Reshaping a helical minibinder against the exodeoxyribonuclease 7 small subunit

The starting design was a 90-residue minibinder whose two helices lay along the helices of its target, the exodeoxyribonuclease 7 small subunit from Legionellales. All structures and binding outcomes described here were computed, and none was measured.

Target sequence: MTQSISKTAELSLFENSVLELTAIVDQLEKGQLPLAESLSHFEKGVKLIRQCQKALSEAEQTVQQLTQEQLESITTHE

Starting design: NKKLKKLKKQNEELSRKLGPLSDLLEEFKSFPPEDKEDLKKKINSKLKDDLKKLINLLAKQAEVLEEIIEEIEEEKKKKKKKKKKKKKKK

Modelled complex:
């Protein structure tokens, strides 16, 4: 139960970041932004991608830990 | 196992693509303001394409991660059923 809540929170943060990224790409596709705002949106997009990478890396570490616990439970009679 | 290795390779690929994005940002900042229309076209072309590629990469990583989570949850349900069967058979 606690593990399911932790996984849901990480996926929720990732999904919110992807939504913001999609909105930034949509605004850049319109091409009506001034140069300074286009660069600001590009910087925000890069930050969001780094946040997504961090969220996925944390989720990967959680999955690795869970997989390792399952292997140790099967392999060791102790 | 294989999916965890795939996820690590995808994360490494993402990190490799983030470096050139910083270079693109510096290039756009160094452009003179006199060429605003040409600069906007470059931003639209390179920024949009690069961001779309990174969004696709993130979506693929999320799919692999969801598959791994589903496998872990199914294994937990099997362990719960095995524990209940052992108690009943006693």
């Amino acid at each position: 139960m606690t593990q399911s809540i932790s996984k849901t929170a990480e996926l929720s943060l990732f999904e919110n970041s992807v939504l913001e990224l999609t909105a930034i790409v949509d605004q850049l596709e319109k091409g009506q932004l001034p140069l300074a705002e286009s660069l600001s949106h590009f910087e925000k997009g890069v930050k969001l991608i780094r946040q997504c990478q961090k969220a996925l890396s944390e989720a990967e570490q959680t999955v690795q830990q869970l997989t390792q616990e399952q292997l140790e439970s099967i392999t060791t009679h102790e | 196992n294989k999916k965890l290795k795939k996820l690590k390779k995808q994360n490494e690929e993402l990190s490799r693509k983030l470096g050139p994005l910083s270079d693109l940002l510096e290039e756009f900042k160094s452009f003179p303001p006199e060429d605003k229309e040409d600069l906007k076209k470059k931003i639209n072309s390179k920024l949009k394409d690069d961001l779309k590629k990174l969004i696709n990469l993130l979506a693929k990583q999320a799919e692999v991660l969801e598959e791994i989570i589903e496998e872990i949850e199914e294994e937990k349900k099997k362990k719960k059923k095995k524990k209940k069967k052992k108690k009943k058979k006693k």

The binder's first helix ran past target Q64, E60, Q53 and R50 toward F42 and L39. Its second helix returned from target L35 over V25, L21 and F14 to L56 and V63. Much of the contact was hydrophobic, supplemented by hydrogen bonds to target Q53 and R50 and salt bridges to target E43 and E29. Every mutation below was made in the binder and judged against the best design so far.

Trial 1 introduced N44D+L51E, and the modelled interface deteriorated. Binder N44 had only grazed target L28 and G31, while binder L51 had rested against target V25. The mutant could not be placed reliably, so its contacts are unknown. Burying a carboxylate among nonpolar side chains is costly, which makes L51E the likelier cause.

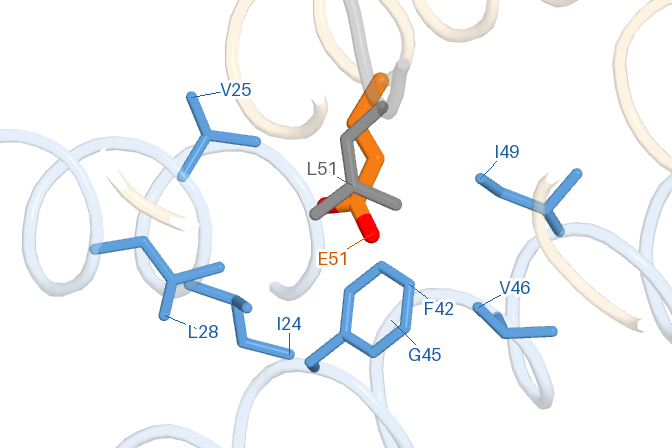
L51E near target V25, F42 and I49, with the old side chain in gray, the new one in orange and the target's residues in blue. Throughout, dashed lines are the polar contacts of just the one model drawn; the description keeps to bonds found in a majority of the models.

Trial 2, L18F+L21Y+I72L, left predicted binding about the same. Binder residue 18 moved from target I49 to F42, which binder residue 21 continued to touch. Binder L72 kept target V63 and added L66, but binder L4, L7 and L14 lost their contacts. Gains and losses may have cancelled, and the starting design was retained.

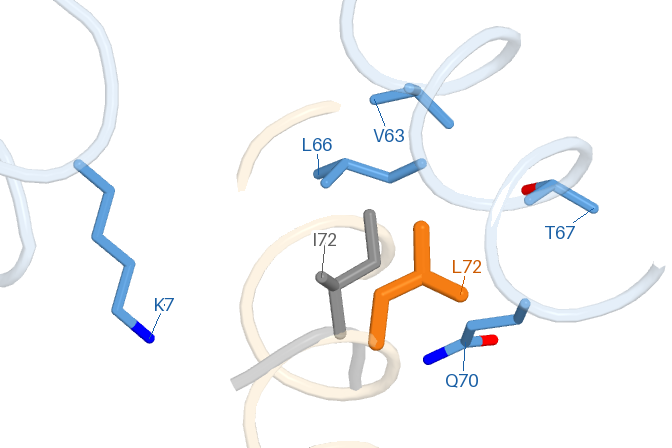
I72L with target V63, L66, T67 and Q70.

In trial 3, Q61Y+K83G was predicted to boost binding greatly. Binder Q61 had lain against target L56; tyrosine kept that contact and added a hydrogen bond to target E60. Its ring can cover a leucine while its hydroxyl reaches a carboxylate. Nearby, binder A62 gained target L56 and binder E66 gained target L11. Position 83 had no lasting contact either way, so tyrosine probably drove the gain, though it was not tested alone. Both mutations were carried forward.

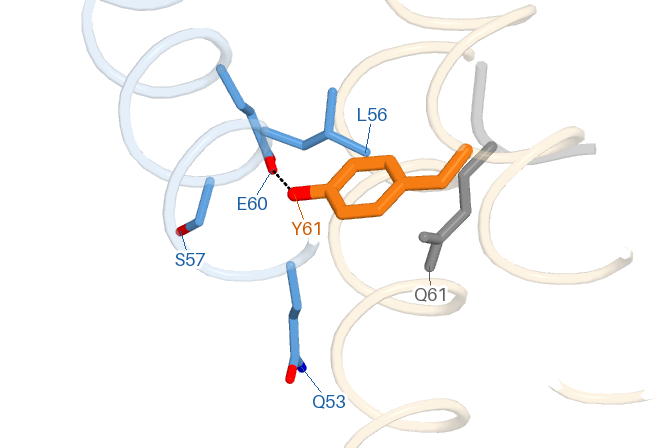
Q61Y with target Q53, L56, S57 and E60.

Trial 4 made L58A+A59L, which was expected to reduce affinity. Binder L58 had spanned target F14, I49 and C52, whereas alanine reached only F14. The new leucine at 59 met target F14 and V18, but apparently could not compensate for the space vacated next door. Neither mutation was kept.

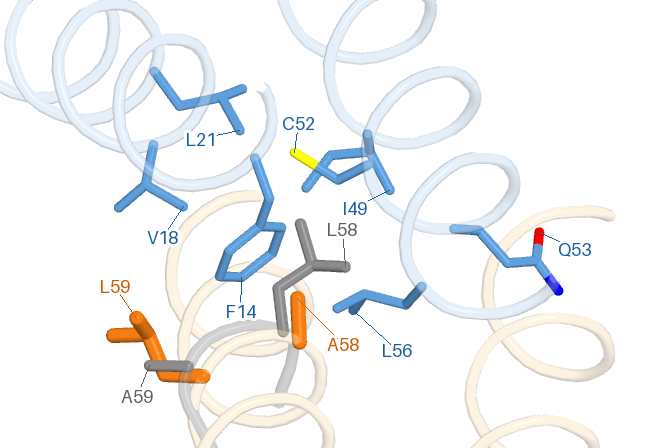
L58A+A59L among target F14, V18, I49 and C52.

With L47I+Y61S in trial 5, the modelled interface deteriorated. Binder residue 47 stayed against target F42. Serine at 61 still touched target L56 but gave up the hydrogen bond to target E60, and binder N11 and S15 lost hydrogen bonds to target Q53. Removing the ring and its long reach plausibly loosened this region. The pair was discarded.

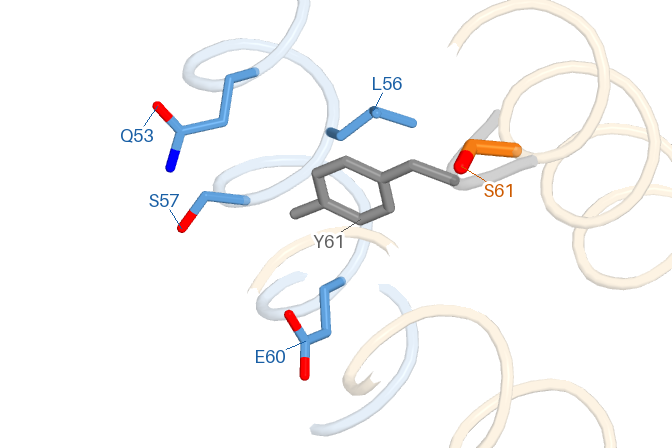
Y61S with target Q53, L56 and E60.

The mutations of trial 6, S22E+L65I+I68L, were expected to enhance affinity. Binder S22 had hydrogen-bonded to target R50; the longer, charged glutamate formed a salt bridge with it and also leaned on target V46. Binder I65 kept target L56 and A59 but released V63, which binder residue 68 still covered. Binder K52 also paired with target E29. The salt bridge to R50 is an attractive explanation, but its share cannot be separated. This became the best design so far.

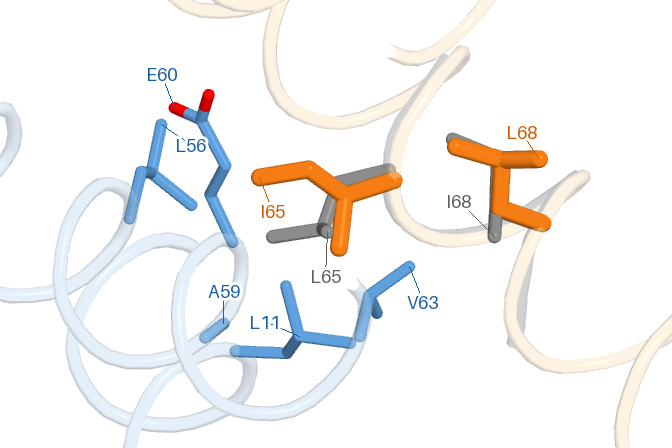
L65I+I68L with target L56, A59 and V63.

Trial 7 combined Y61N+A62V+E73W and was predicted to diminish binding. Asparagine at 61 kept target L56 but lost the bond to target E60. Binder A62 had touched target F14 and L56, while valine touched only F14, and tryptophan at 73 dropped a contact with target I5. Hydrogen bonds to target Q53 also disappeared. Any of these losses could have mattered, and nothing was kept.

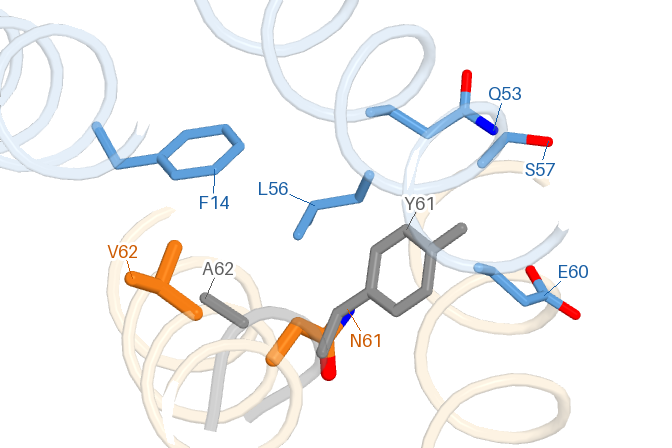
Y61N+A62V with target F14, L56 and E60.

The next set, K8M+L47I+L51V in trial 8, made the modelled interface deteriorate sharply. Binder L51 had fitted among target V25, F42 and G45, but the shorter valine only brushed target I49. Binder I47 added target V25 and L28 to its contact with F42, and position 8 remained peripheral. The likeliest reading is that position 51 needed leucine's reach as well as its nonpolar character. The set was dropped.

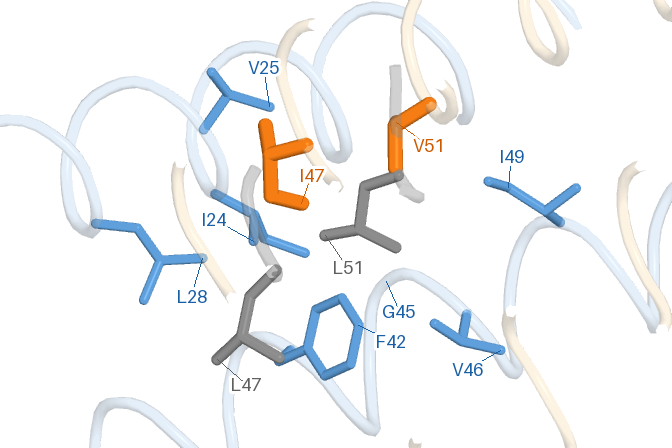
L51V+L47I among target V25, L28, F42, G45 and I49.

For D35K+A62Q in trial 9, the prediction was a large reduction in affinity. Binder D35, in the loop between the helices, had touched target L35. Lysine did not, and binder P33 and I43 lost that leucine too. Glutamine at 62 retained target F14 and L56, but placed a polar amide between hydrophobic groups. Either the disturbed loop or that mismatch could explain the result, and neither mutation survived.

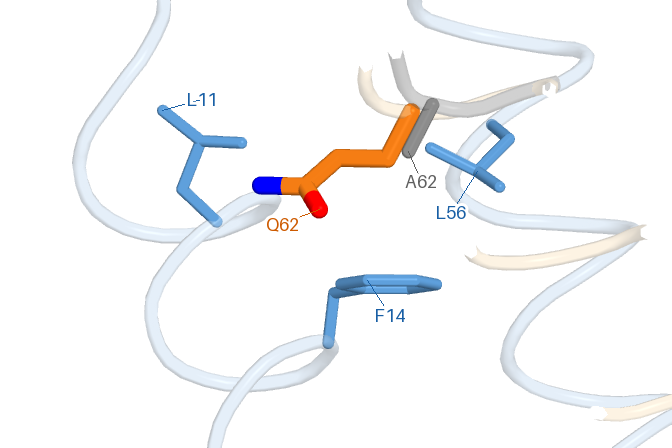
A62Q with target L11, F14 and L56.

Trial 10 brought N44V+I69F, and the modelled interface improved. Binder residue 44 traded a hydrogen bond to target S38 for nonpolar contact with target L28. At 69, isoleucine had touched target I5 and V63, whereas phenylalanine lay against target K7, T62 and V63, a surface whose aliphatic portions can accommodate a ring. Binder D35 and K40 also gained hydrogen bonds to the backbone of target L35 and L33, respectively. Either site may have helped, and both mutations joined the best design so far.

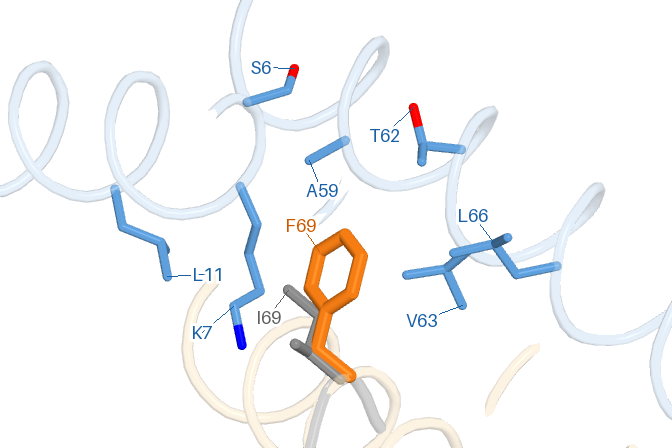
I69F with target K7, T62 and V63.

K40E+L58N+E75D, in trial 11, was predicted to diminish binding severely, and the binder shifted on the target. Glutamate at 40 could not donate lysine's hydrogen bond to the backbone of target L33. Asparagine at 58 kept target F14 but lost I49 and C52, as alanine had. Position 75 stayed at the fringe, near target Q70. Losing two anchors together probably explains the shift, and the set was rejected.

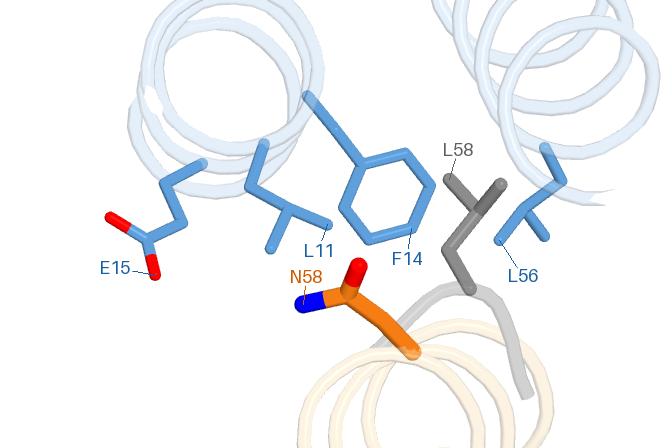
L58N near target L11, F14, E15 and L56, with the old binder laid onto the new pose.

Trial 12 tested I43M+A62W, which was expected to reduce affinity greatly. Methionine at 43 lost isoleucine's faint contact with target L35. Tryptophan at 62 added target L11 to F14 and L56, yet binder P33 lost its contact with target L35 and binder D35 its hydrogen bond there. The bulky ring may have wedged the helices apart, showing how an added contact can mislead. The pair was set aside.

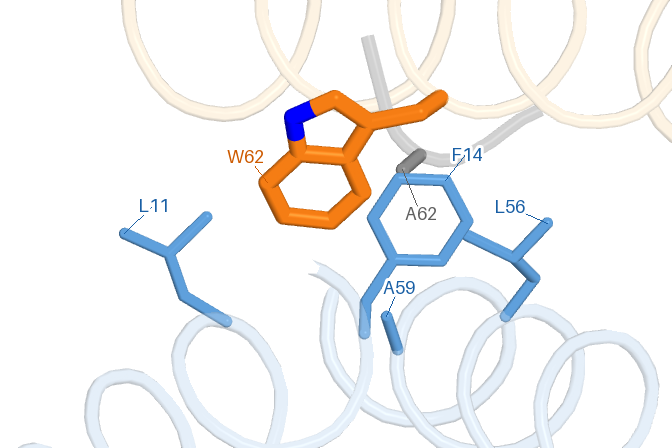
A62W with target L11, F14, L56 and A59.

After L18V+I55F in trial 13, the modelled interface deteriorated markedly. Binder L18 had lain across target I49 and R50, and valine reached only R50. Phenylalanine at 55 kept target L21 and added V18. A gap at 18, crowding at 55 or valine's weaker preference for helices could each have contributed. Neither mutation was adopted.

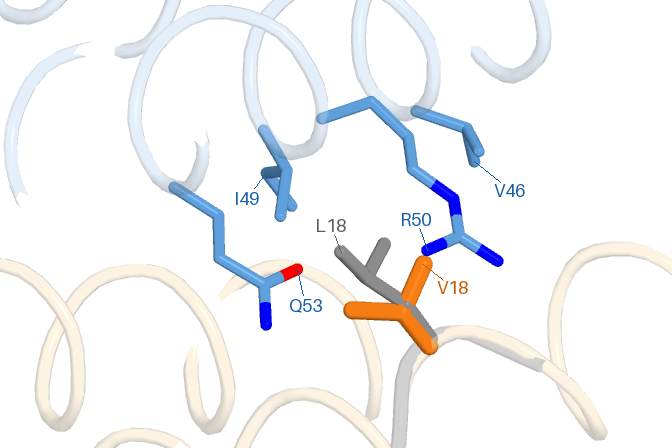
L18V with target V46, I49, R50 and Q53.

In trial 14, Y61R+E75Y was predicted to diminish binding. Arginine at 61 kept target L56, hydrogen-bonded to target S57 and formed a salt bridge with target E60. Tyrosine at 75 settled against target Q70 and I74. These gains do not explain the outcome, although binder L4, N11 and D35 each lost an interaction. A rigid ring may suit position 61 better than a flexible charged chain. The pair was not retained.

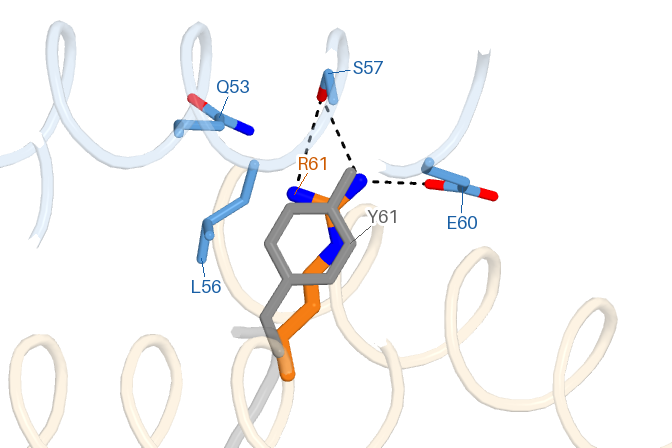
Y61R with target L56, S57 and E60.

Trial 15 paired L18I+A59P, and expected affinity fell steeply. Isoleucine at 18 preserved target I49 and R50 and added Q53, while position 59 still only skimmed target F14. Proline lacks the backbone hydrogen that a helix needs, so it may have distorted the second helix; binder A62 did lose target L56. A cost from isoleucine cannot be excluded, and both were dropped.

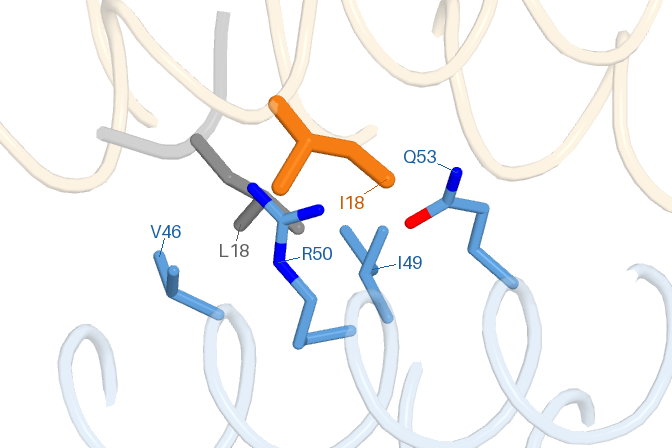
L18I with target I49, R50 and Q53.

With L14S+E22Y+F69D in trial 16, the modelled interface deteriorated drastically. Binder L14 had touched target Q53, binder E22 had paired with target R50, and binder F69 had covered target K7, T62 and V63. No dependable placement emerged for the mutant. Shrinking a leucine, removing a charge partner and replacing a ring with a carboxylate could all have hurt. The set was abandoned.

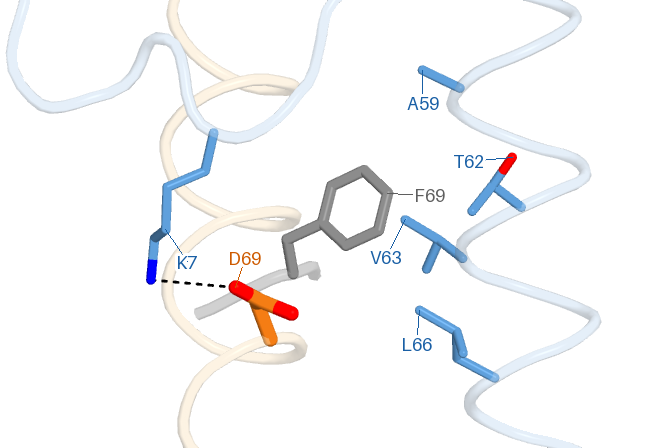
F69D near target K7, T62 and V63.

Trial 17, I72E+K82Y, was expected to reduce affinity. Glutamate at 72 stayed against target L66 but exchanged a backbone hydrogen bond with target Q70 for a hydrogen bond to target T67, which binder L4 ceased to touch. Position 82 remained out of steady contact. A charge beside target L66 was probably the poorer fit, and the pair was not kept.

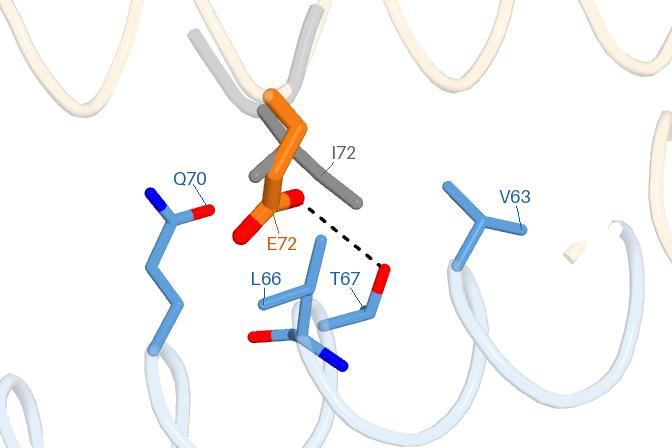
I72E with target L66, T67 and Q70.

The best design overall came from trial 10 and carried S22E+N44V+Q61Y+L65I+I68L+I69F+K83G. Its interface was modelled with confidence, and it was predicted to bind far better than the starting design.

Final design: NKKLKKLKKQNEELSRKLGPLEDLLEEFKSFPPEDKEDLKKKIVSKLKDDLKKLINLLAKYAEVIEELFEEIEEEKKKKKKKGKKKKKKK

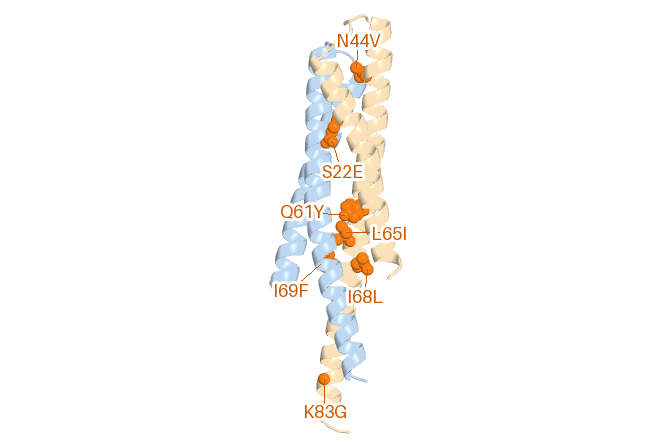
The whole final complex, with the target in pale blue, the binder in pale orange and side chains that differ from the start as orange spheres.

For this target, the predictions favor a hydrophobic core with closely matched side chains, although every trial changed several positions and single-residue preferences remain inferences. Binder position 51 appears to need leucine against target V25, F42 and G45, and position 58 leucine against target F14, I49 and C52. Leucine also suits binder position 18 beside target I49 and R50, where phenylalanine was tolerated in one combination. Farther along, the favored binder residues are tyrosine at 61 for target L56 and E60, a small alanine at 62 against target F14 and L56, phenylalanine at 69 over target K7, T62 and V63, and an aliphatic residue at 72 by target L66.

Around that core, the predictions favor binder glutamate 22 opposite target R50, valine 44 against target L28, and preserved hydrogen bonds from binder N11 and S15 to target Q53 and from binder D35 and K40 to the backbone of target L35 and L33. They argue against shorter or polar residues at binder positions 51 and 58, anything larger than alanine at 62, acids at 69 or 72, and proline within the second helix.